A nanobody against a Roadblock/LAMTOR2 domain

The nanobody covers a surface made of a helix, a neighbouring strand and the loop that follows it, where charged side chains mix with small hydrophobic patches. This surface belongs to a Roadblock/LAMTOR2 domain-containing protein from a Xanthomonadales bacterium. The structures and binding outcomes described here are all computed, not measured.

Target sequence: MSEKDLLVELKRVLNDYLGNVSSTESVFIATLDGHLLLDRSRFEHPLGQVSPMAGSVLGISETLASQLLKQTLQDNIVIMDKNILGLFKVQDKEDSLFFGVICDRLVNLGKMITFAKITTKEINKVLDEQNLM

Starting binder: QVQLQESGGGLVQAGGSLRLSCAASGNTDDIDQMGWYRQAPGKERELVAGIIEGAGTGYADSVKGRFTISRDNAKNTVYLQMNSLKPEDTAVYYCAVDTLTSPSTQGSYAYWGQGTQVTVSS

Structure prediction before any mutation:
Amino acid sequence: MSEKDLLVELKRVLNDYLGNVSSTESVFIATLDGHLLLDRSRFEHPLGQVSPMAGSVLGISETLASQLLKQTLQDNIVIMDKNILGLFKVQDKEDSLFFGVICDRLVNLGKMITFAKITTKEINKVLDEQNLM
Amino acid sequence: QVQLQESGGGLVQAGGSLRLSCAASGNTDDIDQMGWYRQAPGKERELVAGIIEGAGTGYADSVKGRFTISRDNAKNTVYLQMNSLKPEDTAVYYCAVDTLTSPSTQGSYAYWGQGTQVTVSS
Repeated sequence: MSEKDLLVELKRVLNDYLGNVSSTESVFIATLDGHLLLDRSRFEHPLGQVSPMAGSVLGISETLASQLLKQTLQDNIVIMDKNILGLFKVQDKEDSLFFGVICDRLVNLGKMITFAKITTKEINKVLDEQNLM
Repeated sequence: QVQLQESGGGLVQAGGSLRLSCAASGNTDDIDQMGWYRQAPGKERELVAGIIEGAGTGYADSVKGRFTISRDNAKNTVYLQMNSLKPEDTAVYYCAVDTLTSPSTQGSYAYWGQGTQVTVSS
């Protein structure tokens, strides 16, 4: 399976999230060091700038969870006045990707998170089909 | 590749209406995003309205209730119906699309039209 086929399948996965969570403004996939790999948006956000900062938020949150609370960080939710940013780990490996979501502030949070977990599983499935072990 | 041609721009009085069209040609089978941007003199280009396959439509707050984006899949054409036009809607309007197979991974749109001028007089 080629790199082109990988991007096609990931774009479909992102479009599916947007369809399932109608208040979603943007979705993206990035590396933990902040490189934006792919995005889809209903409403424009500066994702090239958001992605590196989101990677830092995840890194700091992981340190808090692992060093102070002796737990593994799963997800991070940032609630702001107009939007909610969700950051969801795709893999629990050290070189993993994360799935980012920006929704309207009034989104049903349970729905946002439930579909994000489904989406991270679908991203993992696509990556496994690329035989990236 | 995808080629885009906008039409329907022009001069209109405030309160009037225009309908923009954007015809896509080339490898159009895998278009999954279509949208309209606008750029006024001295301002940054902004997304006005968009359609994402399977995910529906979205609008900038400044145009909600006045503008409607629609798509005719048989003609590979996207439309922007602009009603209740205001002088602040004056801009060059650009059609943009993305495809499932495009190499672009930053910014949502790989292919852009040349733009059509909309001028709204008071």

Numbering is sequential along each chain and follows no antibody scheme. At the start, the binder's CDR1 loop meets target Asn15 and Arg40, CDR2 reaches target Asn15, Leu18 and Arg42, and CDR3 spans the helix and strand. Every mutation is in the binder, and each design is compared with the parent sequence, meaning the best one so far.

1. With Gln33Glu and Gly107Ser, the design ranks lower. In the parent sequence, binder Gln33 lies against target Arg40 and hydrogen-bonds to it, while binder Gly107 only grazes target Asp39. A glutamate might be expected to suit an arginine, but the variant has no reliable predicted placement, so the contacts cannot show which mutation is responsible. Neither is kept.

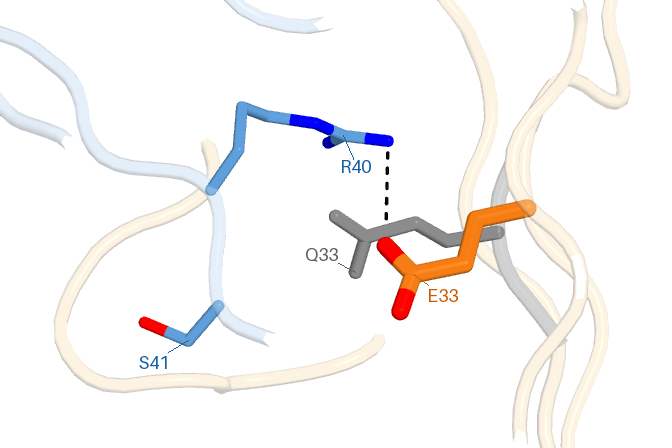
Gln33Glu beside target Arg40 and Ser41, with the old side chain gray, the new one orange and target residues blue. These views use one predicted model apiece and draw its polar contacts as dashes; a bond that most other predictions lack is treated as absent in the text.

2. Ser108Asn leaves predicted binding essentially unchanged. Neither small polar residue holds a consistent contact with the target. Elsewhere, the binder's framework Leu47 gains contact with target Glu44, and binder Thr101 loses touch with target Lys4. These shifts bring no net benefit, so the parent sequence stays.

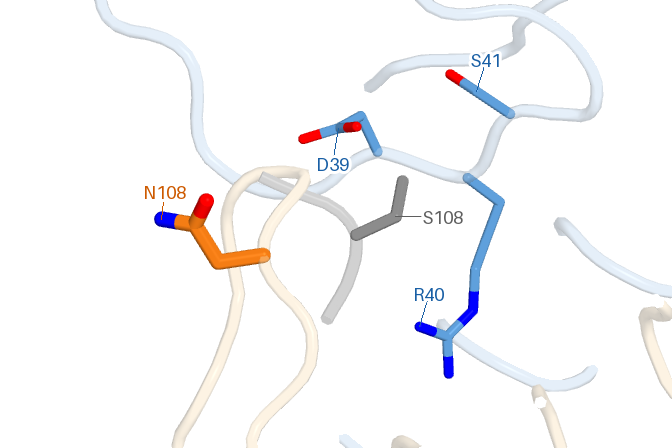
Ser108Asn with target Asp39, Arg40 and Ser41.

3. Predicted binding is reduced by Ala55Ile with Thr57Glu. Binder Ala55 normally rests against target Leu18 and makes a backbone hydrogen bond to target Arg42, which binder Thr57 just brushes. The variant cannot be placed with confidence. A branched isoleucine may crowd the space that alanine fills, though the glutamate could also be responsible. Both are dropped.

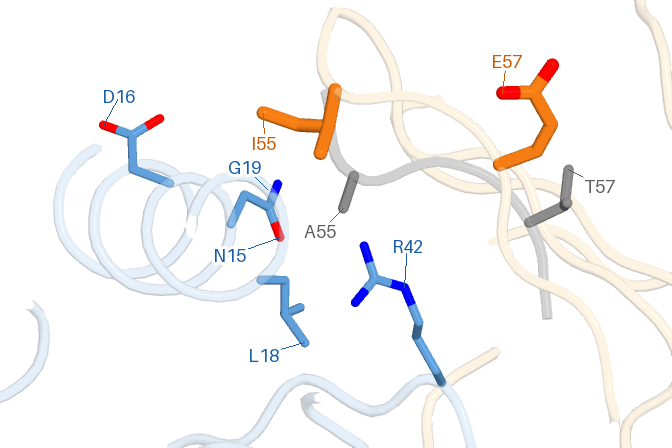
Ala55Ile and Thr57Glu near target Asn15, Leu18 and Arg42.

4. The design carrying Thr99Asp and Gln106Glu ranks higher. Binder Asp99 keeps threonine's backbone hydrogen bond to target Lys11. Binder Glu106 retains glutamine's contact with target Leu36, adds one with Gly48, and forms backbone hydrogen bonds to target Asp39 and Leu47. Binder Ser104 now bonds to target Asp39 too, while the framework gains a salt bridge from Arg45 to target Glu44 and a contact from its own Leu47 to target Phe43. CDR3 appears better seated, although neither mutation can be credited alone. Both enter the parent sequence.

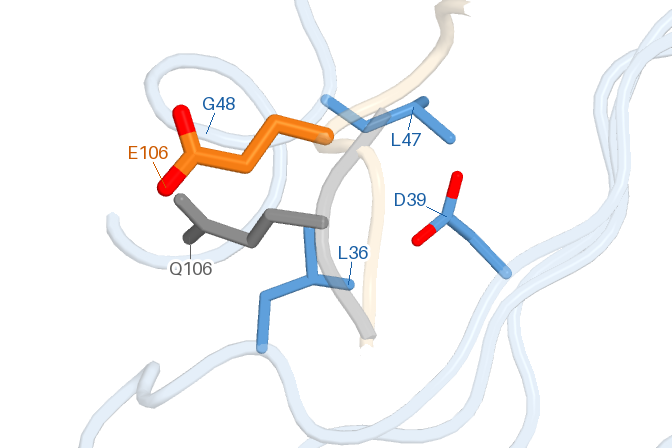
Gln106Glu among target Leu36, Asp39, Leu47 and Gly48.

5. Asp32Trp ranks far lower, and aspartate stays. Binder Asp32 hydrogen-bonds to target Asn15 and forms a salt bridge with target Arg40; with tryptophan, no dependable bound arrangement emerges. A large, uncharged ring cannot supply that salt bridge and may also fit poorly in this polar site.

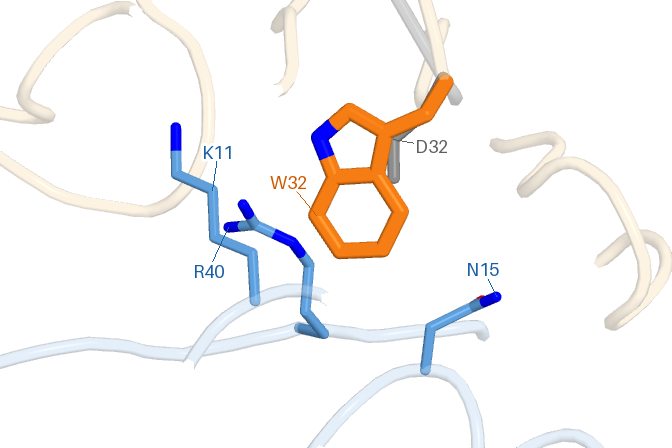
Asp32Trp with target Lys11, Asn15 and Arg40.

6. Together, Asp32Lys and Tyr109Asn greatly reduce predicted binding. The complex is too uncertain for new contacts to be read. Lysine puts a positive charge where aspartate paired with target Arg40, so repulsion is plausible. Binder Tyr109 only skims target Ser41 and Arg42, but its loss may still contribute. Neither mutation is carried forward.

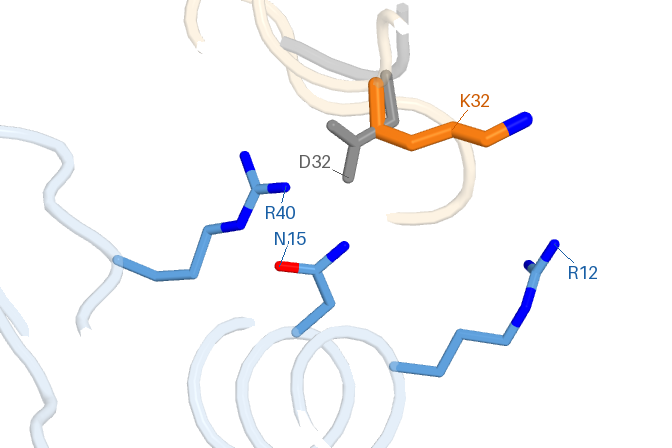
Asp32Lys laid onto the earlier design's pose, with target Arg12, Asn15 and Arg40.

7. Thr101Pro sharply reduces predicted binding and is discarded. Binder Thr101 has only slight contact with target Leu7, Val8 and Lys11, which does little to explain why the variant has no convincing placement. Proline restricts backbone angles and removes an amide hydrogen, so it may distort the part of CDR3 that follows the target helix.

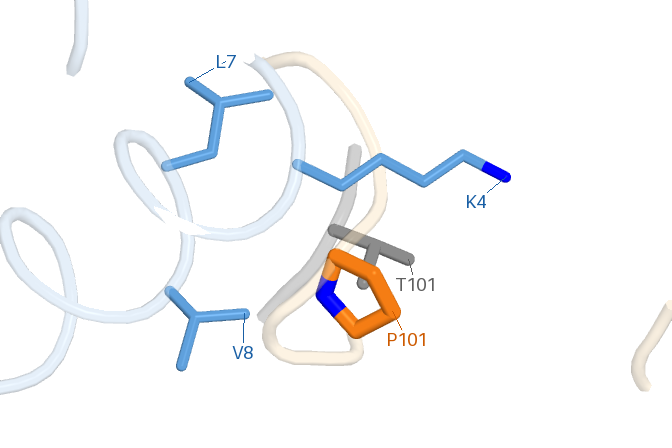
Thr101Pro alongside target Lys4, Leu7 and Val8.

8. A design combining Asp98Glu and Ser108Asn ranks lower. Binder Asp98, only loosely engaged with target Lys11 and Arg40 in this model of the parent sequence, becomes a glutamate that forms a salt bridge with Lys11. However, binder Asn108 lacks the hydrogen bond that serine now makes to target Glu44. The binder also loses links from Gln33 to target Arg40, Arg45 to target Glu44 and Thr105 to target Asp39. The new salt bridge apparently fails to offset these losses, and the pair is set aside.

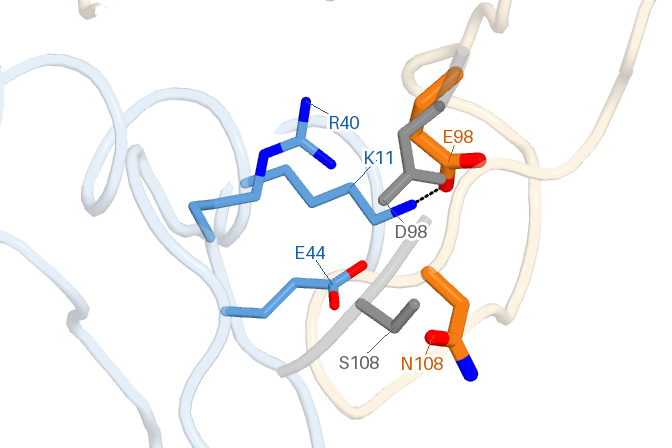
Asp98Glu and Ser108Asn with target Lys11, Arg40 and Glu44.

9. Gly107Arg reduces predicted binding. Binder Gly107 makes a backbone hydrogen bond to target Asp39, whereas arginine finds no lasting partner. Binder Thr105 also loses its bonds to that aspartate, and at target Glu44 a hydrogen bond from binder Tyr37 replaces the salt bridge from binder Arg45. Glycine, which is retained, probably lets the loop approach the strand in a way that a side chain hinders.

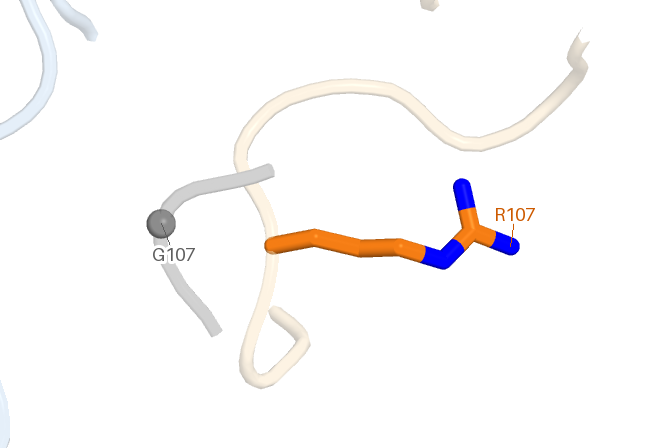
Gly107Arg with the old binder laid onto the new pose and no target residue close enough to be drawn.

10. After Glu106Asn, predicted binding is about the same. Asparagine preserves the backbone hydrogen bond to target Asp39 and bonds to the backbone of target Gly48, but gives up glutamate's packing against target Leu36 and Gly48 and its backbone link to target Leu47. A negative charge therefore seems unnecessary here. The parent sequence keeps Glu106.

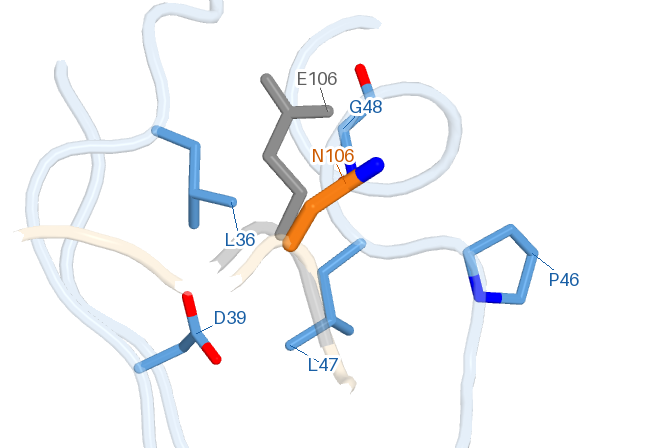
Glu106Asn near target Leu36, Asp39, Leu47 and Gly48.

11. Pairing Asp32Trp with Gly107Gln gives a design that ranks much lower. The mutations replace the binder aspartate that holds target Asn15 and Arg40 and the glycine that bonds to target Asp39, and the resulting complex is poorly defined. Asp32Trp was already very damaging alone, so this says little about glutamine. Neither is adopted.

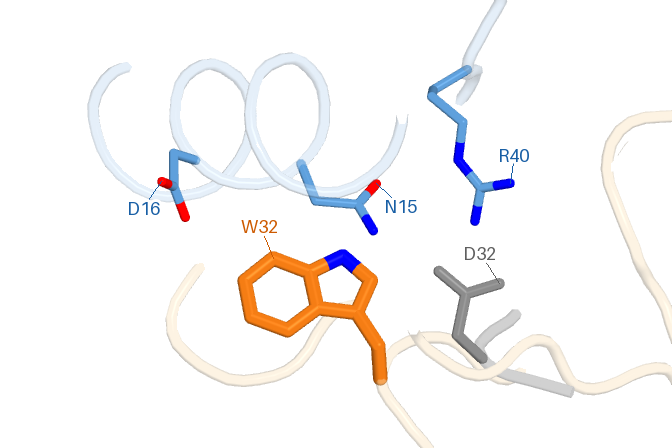
Asp32Trp with target Asn15, Asp16 and Arg40.

12. Thr57Pro plus Gly107Ser ranks lower than the parent sequence. Proline loses threonine's faint contact with target Arg42. Serine lacks glycine's backbone bond to target Asp39 and merely grazes target Glu44. Binder Ser104 and Thr105 also release target Asp39, while binder Tyr37 gains a hydrogen bond to target Glu44. The resemblance to Gly107Arg points toward position 107, though proline may contribute. Both mutations are left behind.

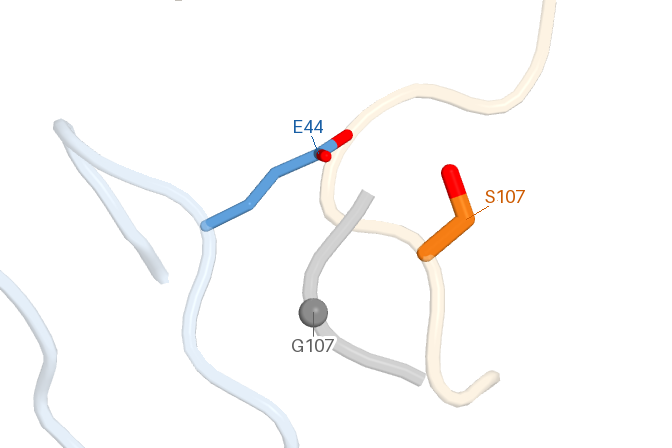
Gly107Ser near target Glu44, with the old binder laid onto the new pose.

13. Predicted binding is improved by Gly54Arg with Ser108Lys. Binder Gly54 scarcely reaches target Asn15 and Gly19, but arginine lies along target Arg12 and Asn15 and forms a salt bridge with target Asp16, plausibly outweighing the like charge of Arg12. Binder Lys108 rests against target Glu44 in place of serine's hydrogen bond. Binder Glu53 gains a backbone bond to target Asn15, and binder Glu106 adds contacts with target His45 and Leu47, while framework contacts with target Phe43 and Glu44 fall away. The mutations join the parent sequence together, their separate effects unknown.

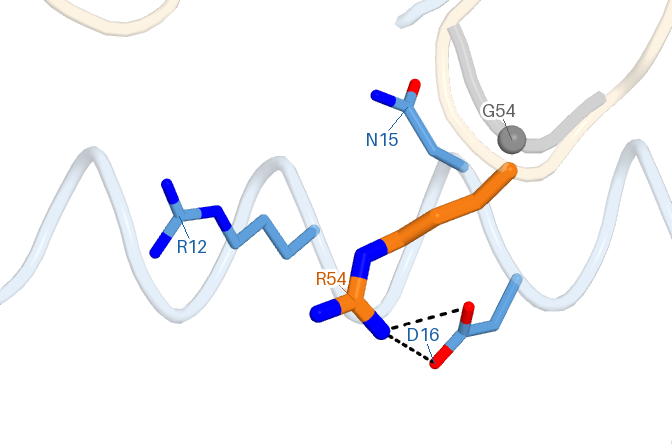
Gly54Arg beside target Arg12, Asn15 and Asp16.

14. With Asp32Asn, predicted binding is greatly reduced. Asparagine still hydrogen-bonds to target Asn15 and Arg40, and binder Ile52 gains contact with target Arg42, but the salt bridge to target Arg40 is gone. Because asparagine is nearly the same size as aspartate, this is the clearest sign that the negative charge matters, in keeping with the tryptophan and lysine variants. Asp32 remains.

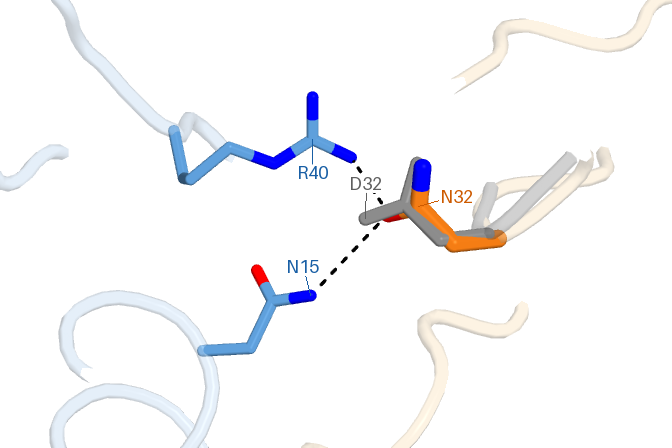
Asp32Asn with target Asn15 and Arg40.

15. The combination of Ala55Pro and Gly107Ala ranks far lower and is not kept. No trustworthy binding geometry is found. Proline could disturb the backbone bond from binder Ala55 to target Arg42 and its fit against target Leu18. Alanine adds a methyl group where binder Gly107 passes lightly over target Asp39, Ser41, Phe43 and Glu44. Either change could account for the result.

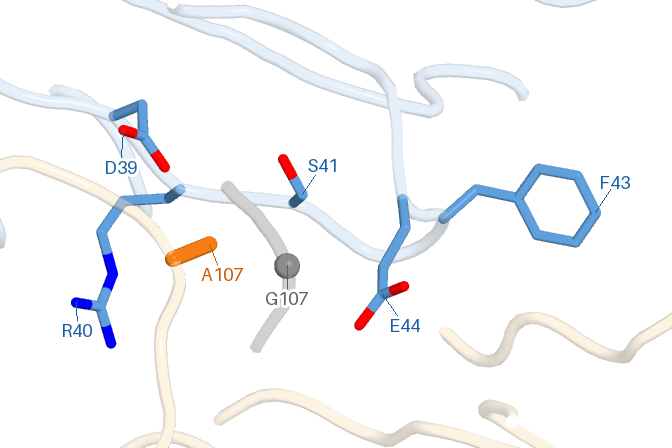
Gly107Ala near target Asp39, Ser41, Phe43 and Glu44.

16. On its own, Gly58Tyr greatly improves predicted binding. Glycine makes no persistent contact, whereas the tyrosine lies against target Arg42. An aromatic ring suits arginine's flat, charged end and its hydrocarbon stem, which may explain the gain. Binder Leu47 regains target Phe43, binder Ile52 meets target Arg40, and binder Glu106 shifts from target His45 and Leu47 to Leu36. Tyr58 becomes part of the parent sequence.

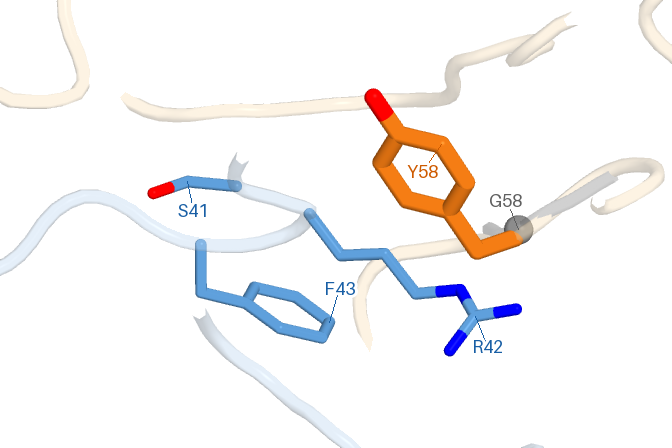
Gly58Tyr with target Ser41, Arg42 and Phe43.

17. Asp98Ile with Pro103Leu ranks lower. Isoleucine cannot maintain binder Asp98's salt bridge to target Arg40, and binder Gln33 and Ile52 also stop packing against that arginine. Leucine settles against target Leu7, which proline only brushed. Binder Asp30 gains a salt bridge to target Lys4, and a backbone bond to target Lys11 passes from binder Asp99 to Leu100. Loosening around target Arg40 is a likely cost, although the mutations are not separated. Neither is retained.

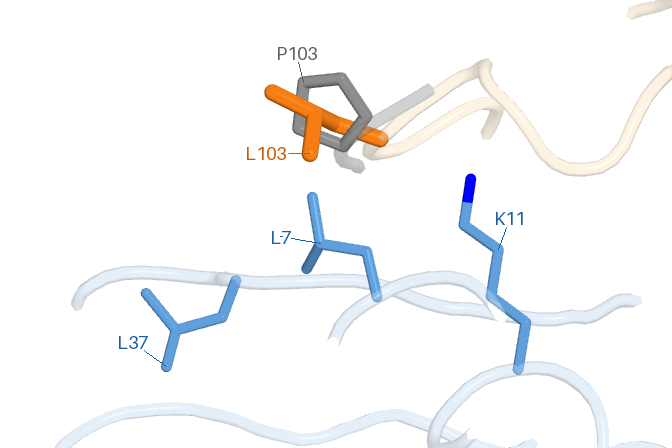
Pro103Leu near target Leu7, Lys11 and Leu37.

18. Leu100Arg makes little difference to predicted binding. Binder Leu100 lies against target Val8, Lys11 and Arg12, and arginine keeps the contacts with Val8 and Lys11, probably through its hydrocarbon stem. Binder Asp98 gains a salt bridge to target Lys11, while binder Arg54 loses contact with target Asn15 and binder Ser104 with target Asp39. The parent sequence keeps leucine.

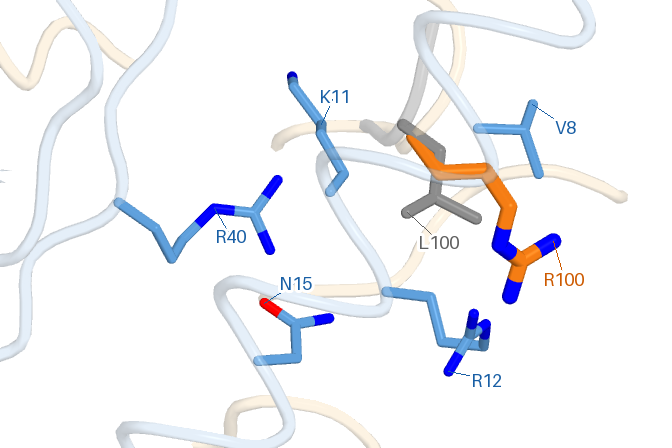
Leu100Arg with target Val8, Lys11 and Arg12.

The best design is number 16, which carries Gly54Arg, Gly58Tyr, Thr99Asp, Gln106Glu and Ser108Lys. It ranks far higher than the starting binder, and its interface is predicted with confidence.

Final binder: QVQLQESGGGLVQAGGSLRLSCAASGNTDDIDQMGWYRQAPGKERELVAGIIERAGTYYADSVKGRFTISRDNAKNTVYLQMNSLKPEDTAVYYCAVDDLTSPSTEGKYAYWGQGTQVTVSS

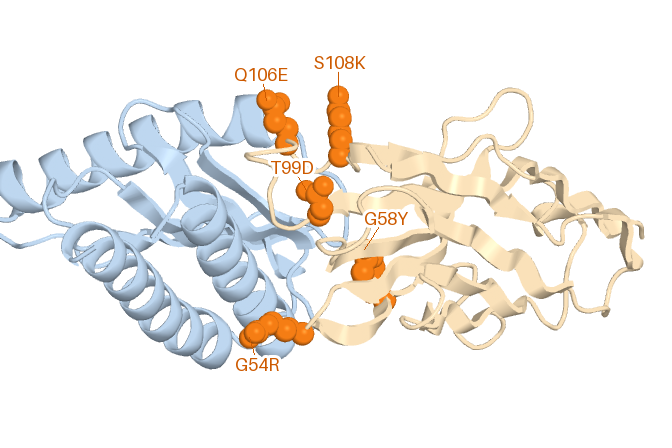
The whole final complex, with the target pale blue, the binder pale orange and side chains that differ from the start as orange spheres.

The predictions favor a binder that surrounds target Arg40 with acidic and polar groups. Binder Asp32 has the strongest support, since even asparagine is a poor substitute. Binder Gln33 and Asp98 complete this cluster, although their replacements appear only in paired mutations.

In CDR2, the predictions favor tyrosine at position 58 against target Arg42. The best design also has a small alanine at 55 beside target Leu18 and an arginine at 54 reaching target Asp16, neither tested alone.

In CDR3, binder residues 104 to 107 hold target Asp39, largely through backbone hydrogen bonds, and glycine is favored at 107. Position 106 accepts glutamate or asparagine, and position 100 accepts leucine or arginine against the target helix. The changes to avoid are removing the negative charge at 32, putting proline at 101, and adding a side chain at 107 that could draw the loop away from the target strand.